Swapping residues in an antibody against a cyanobacterial protein

The target is a putative restriction endonuclease domain-containing protein from Cyanophyceae: MPDWTIEILSPGQSYTEVVKNILHCLSHGTQMGWLIDPAEQLVFVYCPNQSTAFYEEMEAKLPVPDFAEAFDLTVKELFAWLKE

The starting antibody Fv, numbered sequentially along each chain: VH: QVQLTESGPGLVAPSQSLSITCTVSGFSLTDYSVHWVRQPPGKGLEWLVVIFTSGFAIYNSALKSRLSISKDNSKSQVFLKMNSLQTDDTAMYYCARFRGKNYWGQGTTLTVSS VL: DIELTQSPATLSVTPGDSVSLSCRASQSVETVLHWYQQKSHESPRLLIKYADQAASGIPSRFSGSGSGTDFTLSINSVETEDFGMYFCQQRDQSPFTFGGGTKLEIK

In silico complex, binder last:
Amino acid sequence: MPDWTIEILSPGQSYTEVVKNILHCLSHGTQMGWLIDPAEQLVFVYCPNQSTAFYEEMEAKLPVPDFAEAFDLTVKELFAWLKE
Amino acid sequence: QVQLTESGPGLVAPSQSLSITCTVSGFSLTDYSVHWVRQPPGKGLEWLVVIFTSGFAIYNSALKSRLSISKDNSKSQVFLKMNSLQTDDTAMYYCARFRGKNYWGQGTTLTVSS
Amino acid sequence: DIELTQSPATLSVTPGDSVSLSCRASQSVETVLHWYQQKSHESPRLLIKYADQAASGIPSRFSGSGSGTDFTLSINSVETEDFGMYFCQQRDQSPFTFGGGTKLEIK
């Protein structure tokens, strides 16, 4: 199981379907899941035994797993990368 | 000019359900999410739920079992439904748009009393 | 959920005094912390966004500071129209929780 799973929502793709995949990973040892919604320019963050969080403010820093703690990325920077 | 306006029943008996409508103008529900926040009399603010442009929603976990949210993009309306009302659900209910500039409706008062 | 603790609960002052209101988060919210003013029978009004940036149209006597877990709203030379409730809100992650508020009242 990956420690960090990242899913990017495609146009027309079901939120429910993608969320089920992330939750499956979390139930099998994954530490964190990101669901990236480019149309909304926001990120949903899933962690075991935690309330689902979402990050939409451009200056908000995205949470990362402990092994990636030096990685410093805002919502704005993420979506700038995705447009490349 | 962006505007949000809440409307609801005002007074509801305990154990009943309520539906509150947020009517928006000056922006499209296909472009912006809408949040609901409530404030009991003389108390602080409690975030309830957001509905995204897609119709996907995230609820405050403490209230999730009793809340549902939906919208009609063509009517520019967002609908909040709450079941199993109790007297401590008495509050001012606001809808708001937070992304970009911050806009709040004037609020609508719900009183839950026999 | 991220809990925001505001202190003091009530602050009694005379117009012309300068005051500071505290908001402490249970975990880091970086700088994604906003301050609202709410006068009686009104909806909240955004004062400060991102800890230290005044919203459009806000008088210069309002300023904010802080990052991480400790935040301060300062009002230099309080005016009579400033009395009311002040709330902090974090929007770093959902649920977008609010502090319990500080009431600023005339002494």

Nothing here was measured in a laboratory; the structures and the effects on binding are all a model's predictions.

Does the mutant with heavy-chain V50A/T53K/F98N and light-chain Q93Y bind the target less well than the starting design?

Prediction: Yes, less well. Originally, heavy-chain V50 rests against target F54, heavy-chain T53 hydrogen-bonds to target E40, heavy-chain F98 grazes target E57, and light-chain Q93 hydrogen-bonds to target Y55. The mutant cannot be placed reliably on the target, and no single swap can be blamed. The start remains the working design.

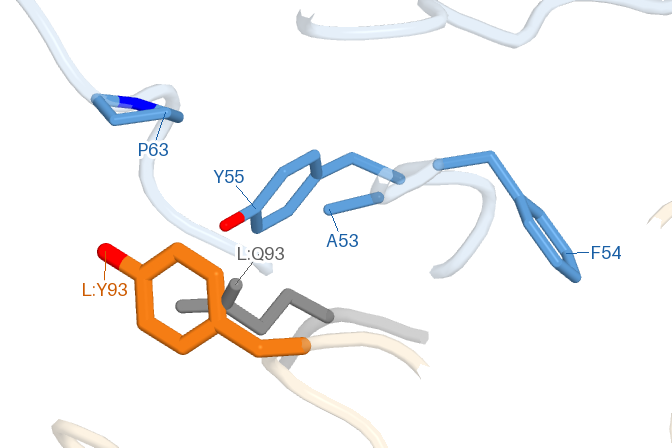
Light-chain Q93Y, overlaid on the earlier pose, with the old side chain gray, the new one orange, and target A53, F54, Y55 and P63 blue. Dashes in these pictures mark polar contacts in a single prediction; the description keeps to bonds found in a majority of the models.

For binding, is light-chain Q93L/S94T an improvement or a regression?

Prediction: An improvement. In CDR-L3, position 93 gives up its hydrogen bond to target Y55 and lies loosely along target Q50 to A53. Position 94 trades a hydrogen bond to the backbone of target F54 for bonds to target S51 and T52, while still touching F54. Elsewhere, heavy-chain S33 gains a hydrogen bond to target E56 and light-chain K49 a salt bridge to target E59, though CDR-L1 loses contacts. The new backbone pairing may help, but the swaps share the credit. Both enter the working design.

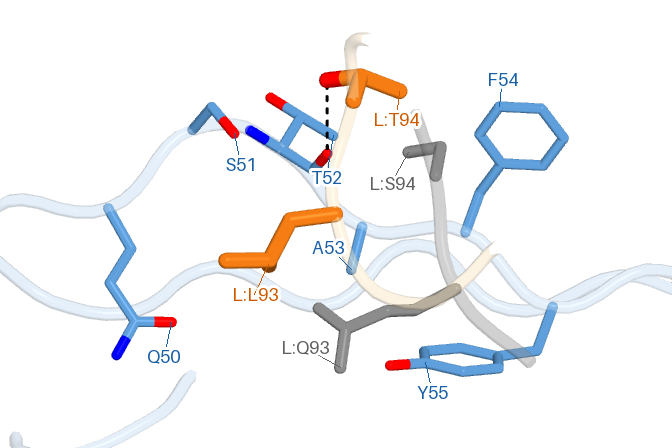
Light-chain Q93L/S94T beside target Q50 through Y55.

Does heavy-chain F52H improve binding, or is it a liability?

Prediction: It's a liability. This CDR-H2 phenylalanine nestles among target E40, L42, F44 and F54. With histidine, no dependable pose emerges; a smaller, more polar ring probably suits this largely hydrophobic patch poorly. Phenylalanine stays.

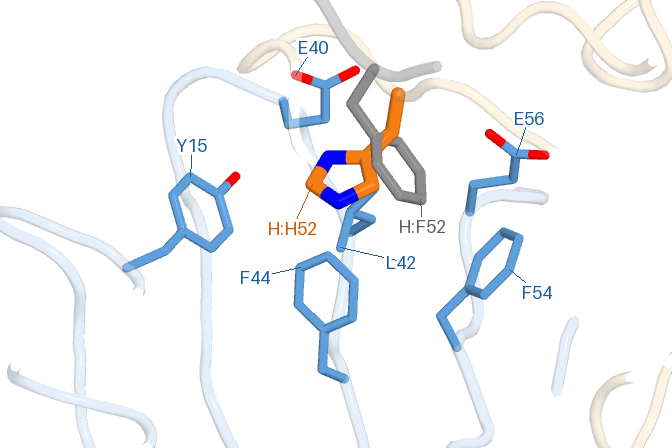
Heavy-chain F52H, overlaid on the earlier pose, near target E40, L42, F44 and F54.

Heavy-chain T53L/S54D/R99S with light-chain Y50H would impair recognition of the target. True?

Prediction: True, and severely. In the working design, heavy-chain T53 and R99 hydrogen-bond to target E40, with heavy-chain S54 close by, while light-chain Y50 hydrogen-bonds to target E57 and leans on target E59 and A60. The mutant's placement is uncertain. Adding an acid and removing a base near target E40 could cause repulsion, but no swap is tested alone here. All are dropped.

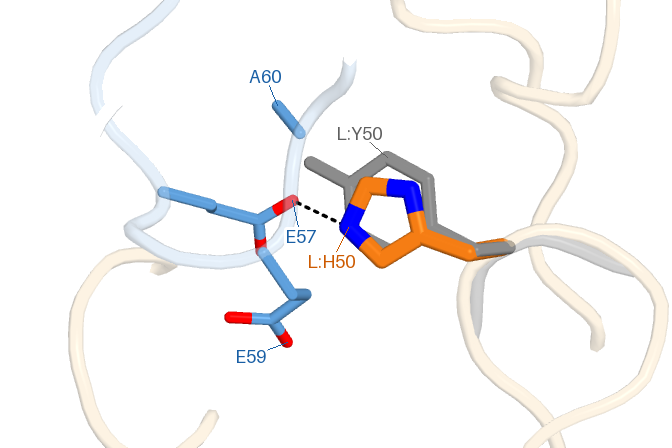
Light-chain Y50H beside target E57, E59 and A60.

Does the light-chain F96M mutant bind less well than the working design?

Prediction: No, about as well. Both side chains sit against target F54, suggesting that a flexible hydrophobic group can stand in for the ring. Light-chain R91 moves its salt bridge from target E56 to E57. With no clear gain, the swap is not kept.

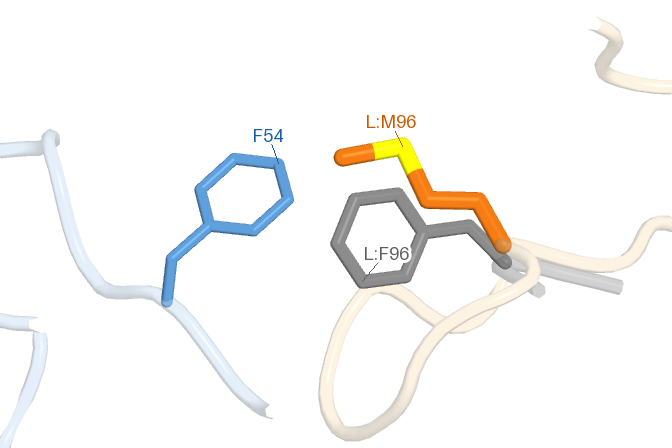
Light-chain F96M beside target F54.

Is light-chain L93N an improvement or a regression in binding?

Prediction: A large regression. The leucine only skims target Q50, S51, T52 and A53, yet asparagine, similar in size but polar, leaves the antibody without a reliable pose. Such light contacts do not explain so large an effect. Leucine is retained.

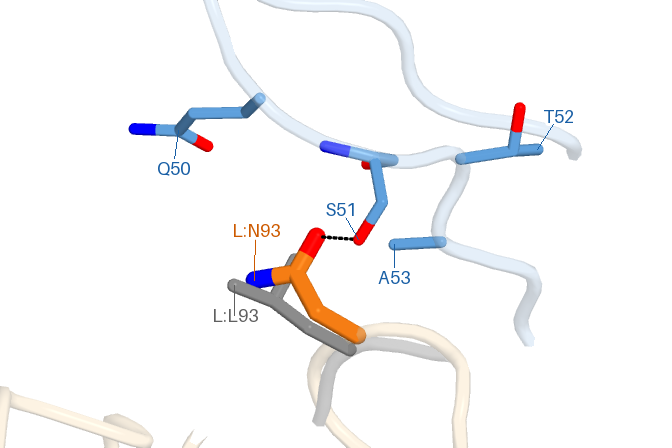
Light-chain L93N beside target Q50 through A53.

Does light-chain L93G help binding, or is it a liability?

Prediction: It's a serious liability. Glycine removes the side chain that brushed target Q50 to A53, and again the pose is uncertain. Together with the asparagine result, this suggests that leucine's nonpolar bulk helps seat or shape CDR-L3. The working design is unchanged.

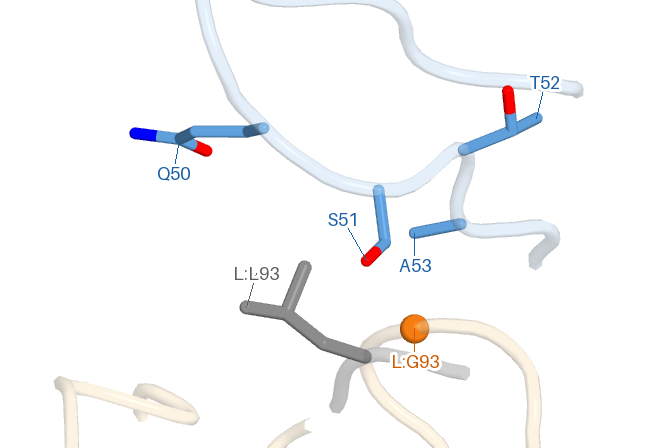
Light-chain L93G beside target Q50 through A53.

Heavy-chain R99K would impair recognition of the target. True?

Prediction: Not true; recognition would improve. Lysine in CDR-H3 preserves arginine's hydrogen bond to the backbone of target E40 and adds contact with target E56, although light-chain R91 loses its salt bridge to that glutamate. The slimmer positive group may fit better between the two acidic residues. The swap is carried forward.

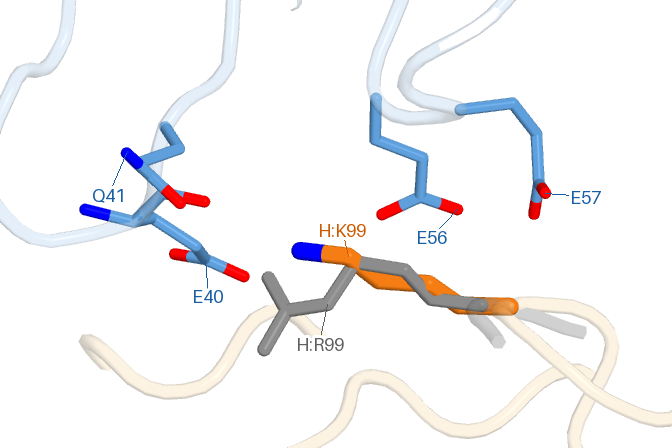
Heavy-chain R99K among target E40, Q41, E56 and E57.

Does the heavy-chain T53G mutant bind less well than the working design?

Prediction: No, it binds better. Threonine hydrogen-bonds to target E40 through both side chain and backbone. Glycine keeps only the backbone bond, and heavy-chain F52 also loses contact with that glutamate. The contacts alone do not explain the gain; glycine may relieve crowding or strain in CDR-H2. It joins the working design.

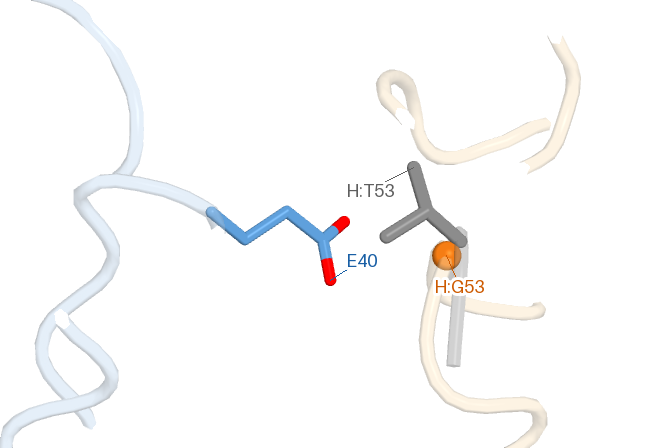
Heavy-chain T53G beside target E40.

In terms of binding, is heavy-chain G53S an improvement or a regression?

Prediction: A regression. Serine restores the side-chain hydrogen bond to target E40, and heavy-chain F52 touches that residue again. Serine and threonine thus both make more contact than glycine yet fare worse, so a side chain here may cost more than its bond repays. Glycine stays.

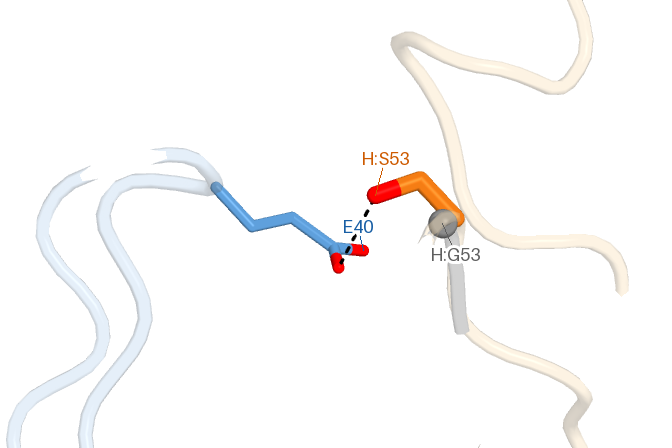
Heavy-chain G53S beside target E40.

Does heavy-chain D31Y/G53N with light-chain D92L/L93Y improve binding, or is it a liability?

Prediction: It's a major liability. Heavy-chain position 31 loses its faint contact with target E40, while heavy-chain N53 keeps the backbone bond there. Light-chain L92 and Y93 replace light contacts with hydrogen bonds to target F54 and Q50, respectively. However, heavy-chain S33, V50 and I58 lose their respective contacts with target E56, F54 and T52. The light-chain gains may come at the heavy chain's expense, and none of the swaps is kept.

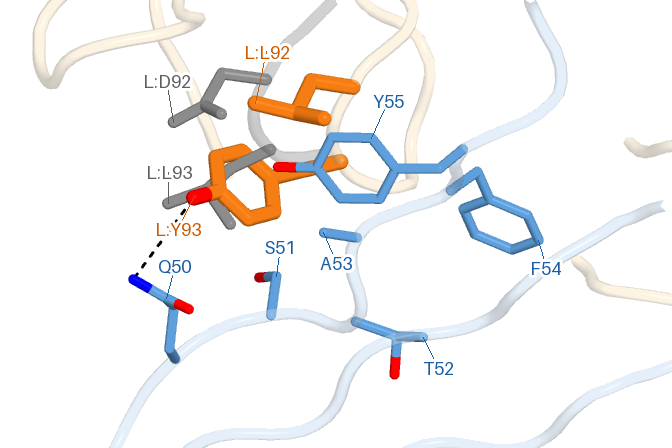
Light-chain D92L/L93Y beside target Q50 through Y55.

Heavy-chain D31Y/K99R with light-chain K49G/L93G would impair recognition. True?

Prediction: True, recognition would be greatly impaired. The light-chain glycines lose the salt bridge to target E59 and the contact with target A53. The antibody sits differently, with heavy-chain R99 forming a salt bridge to target E40 and heavy-chain Y31 grazing target Q41. Light-chain G93 and heavy-chain R99 each fared worse in single comparisons, so both plausibly contribute. The mutant is set aside.

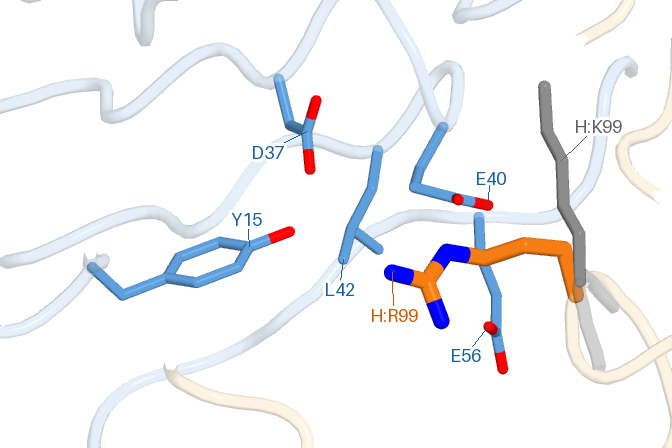
Heavy-chain K99R, with the old binder overlaid on the new pose, near target Y15, D37, E40, L42 and E56.

Does the heavy-chain S54N mutant bind less well than the working design?

Prediction: Yes, less well. Serine lies against target Y15, and its backbone hydrogen-bonds to target E40. Asparagine loses that bond and only brushes target Y15, D37 and E40, perhaps because the larger side chain displaces the loop. Serine remains.

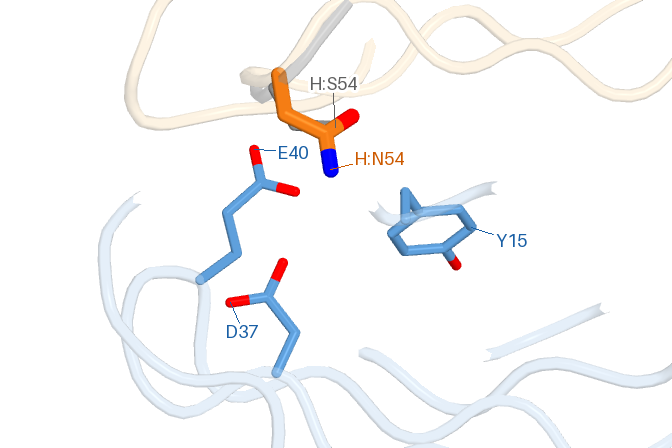
Heavy-chain S54N near target Y15, D37 and E40.

Is light-chain D92A an improvement or a regression for binding?

Prediction: An improvement. Both residues make only glancing contact with target A53 and Y55, so the local contacts say little, though heavy-chain H35 now meets target F54. Shedding a negative charge may help against this glutamate-rich site. Alanine is adopted.

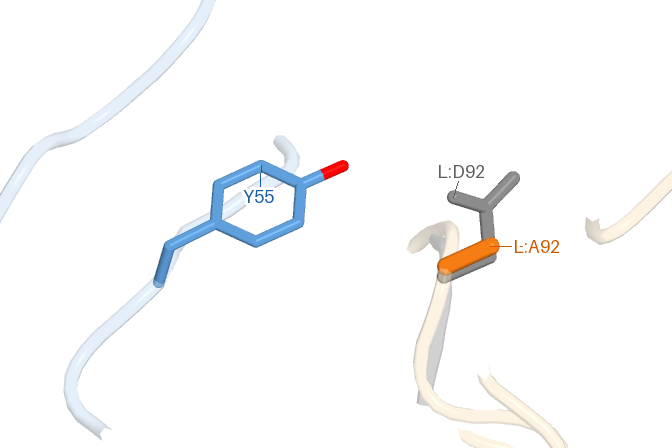
Light-chain D92A beside target Y55.

Does heavy-chain I58V with light-chain T31D/V32H/F96W improve binding, or is it a liability?

Prediction: It improves binding. Two CDR-L1 positions that had no lasting contact now engage: light-chain D31 meets target K61, and light-chain H32 rests against target Y55, A60 and K61, hydrogen-bonding to that lysine's backbone. Light-chain W96 maintains contact with target F54, while the shorter heavy-chain V58 keeps target T52 but loses F44 and F54. The added CDR-L1 contact may outweigh that loss, though no swap is isolated. All are kept.

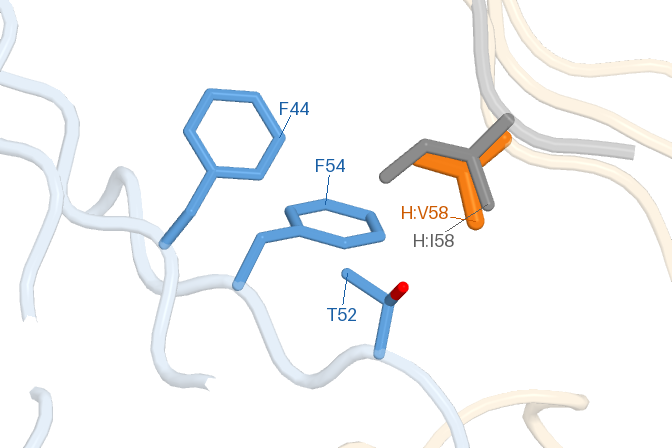
Heavy-chain I58V near target F44, T52 and F54.

The best design overall carries heavy-chain T53G/I58V/R99K and light-chain T31D/V32H/D92A/Q93L/S94T/F96W. It is predicted to bind far better than the start, with a confidently modelled interface: VH: QVQLTESGPGLVAPSQSLSITCTVSGFSLTDYSVHWVRQPPGKGLEWLVVIFGSGFAVYNSALKSRLSISKDNSKSQVFLKMNSLQTDDTAMYYCARFKGKNYWGQGTTLTVSS VL: DIELTQSPATLSVTPGDSVSLSCRASQSVEDHLHWYQQKSHESPRLLIKYADQAASGIPSRFSGSGSGTDFTLSINSVETEDFGMYFCQQRALTPWTFGGGTKLEIK

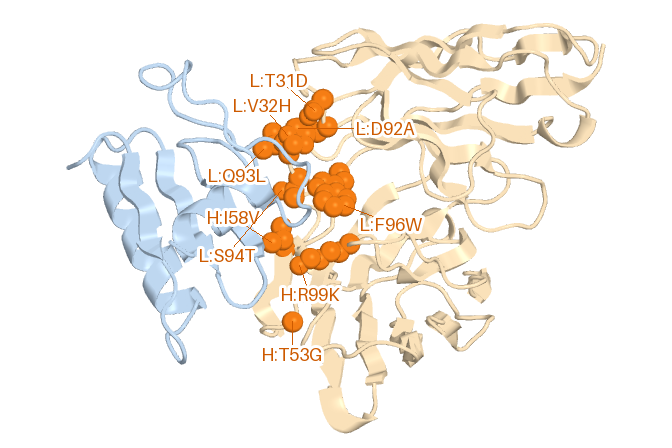
The final complex, with the target pale blue, the binder pale orange, and side chains that differ from the start as orange spheres.

What does this target want from a binder?

The predictions favor a hydrophobic cover for target L42, F44 and F54. Heavy-chain F52 reaches all of them, supported by heavy-chain V50 and F56 and a large nonpolar residue at light-chain 96. At target E40 they favor backbone hydrogen bonds from small residues, heavy-chain G53 and S54, with lysine preferred to arginine at heavy-chain 99.

Target E56, E57 and E59 are met by positive charges and hydrogen-bond donors: heavy-chain S33 and K99, and light-chain K49, Y50 and R91. Along target S51 to Y55, the favored light chain has alanine at 92, leucine at 93 and a backbone-pairing threonine at 94, while its D31 and H32 reach target K61. The support for light-chain T94, D31 and H32 comes only from combined swaps.

The predictions argue against histidine at heavy-chain 52, larger residues at heavy-chain 53 and 54, aspartate at light-chain 92, and asparagine or glycine at light-chain 93. They also show that an extra hydrogen bond need not bring better computed binding.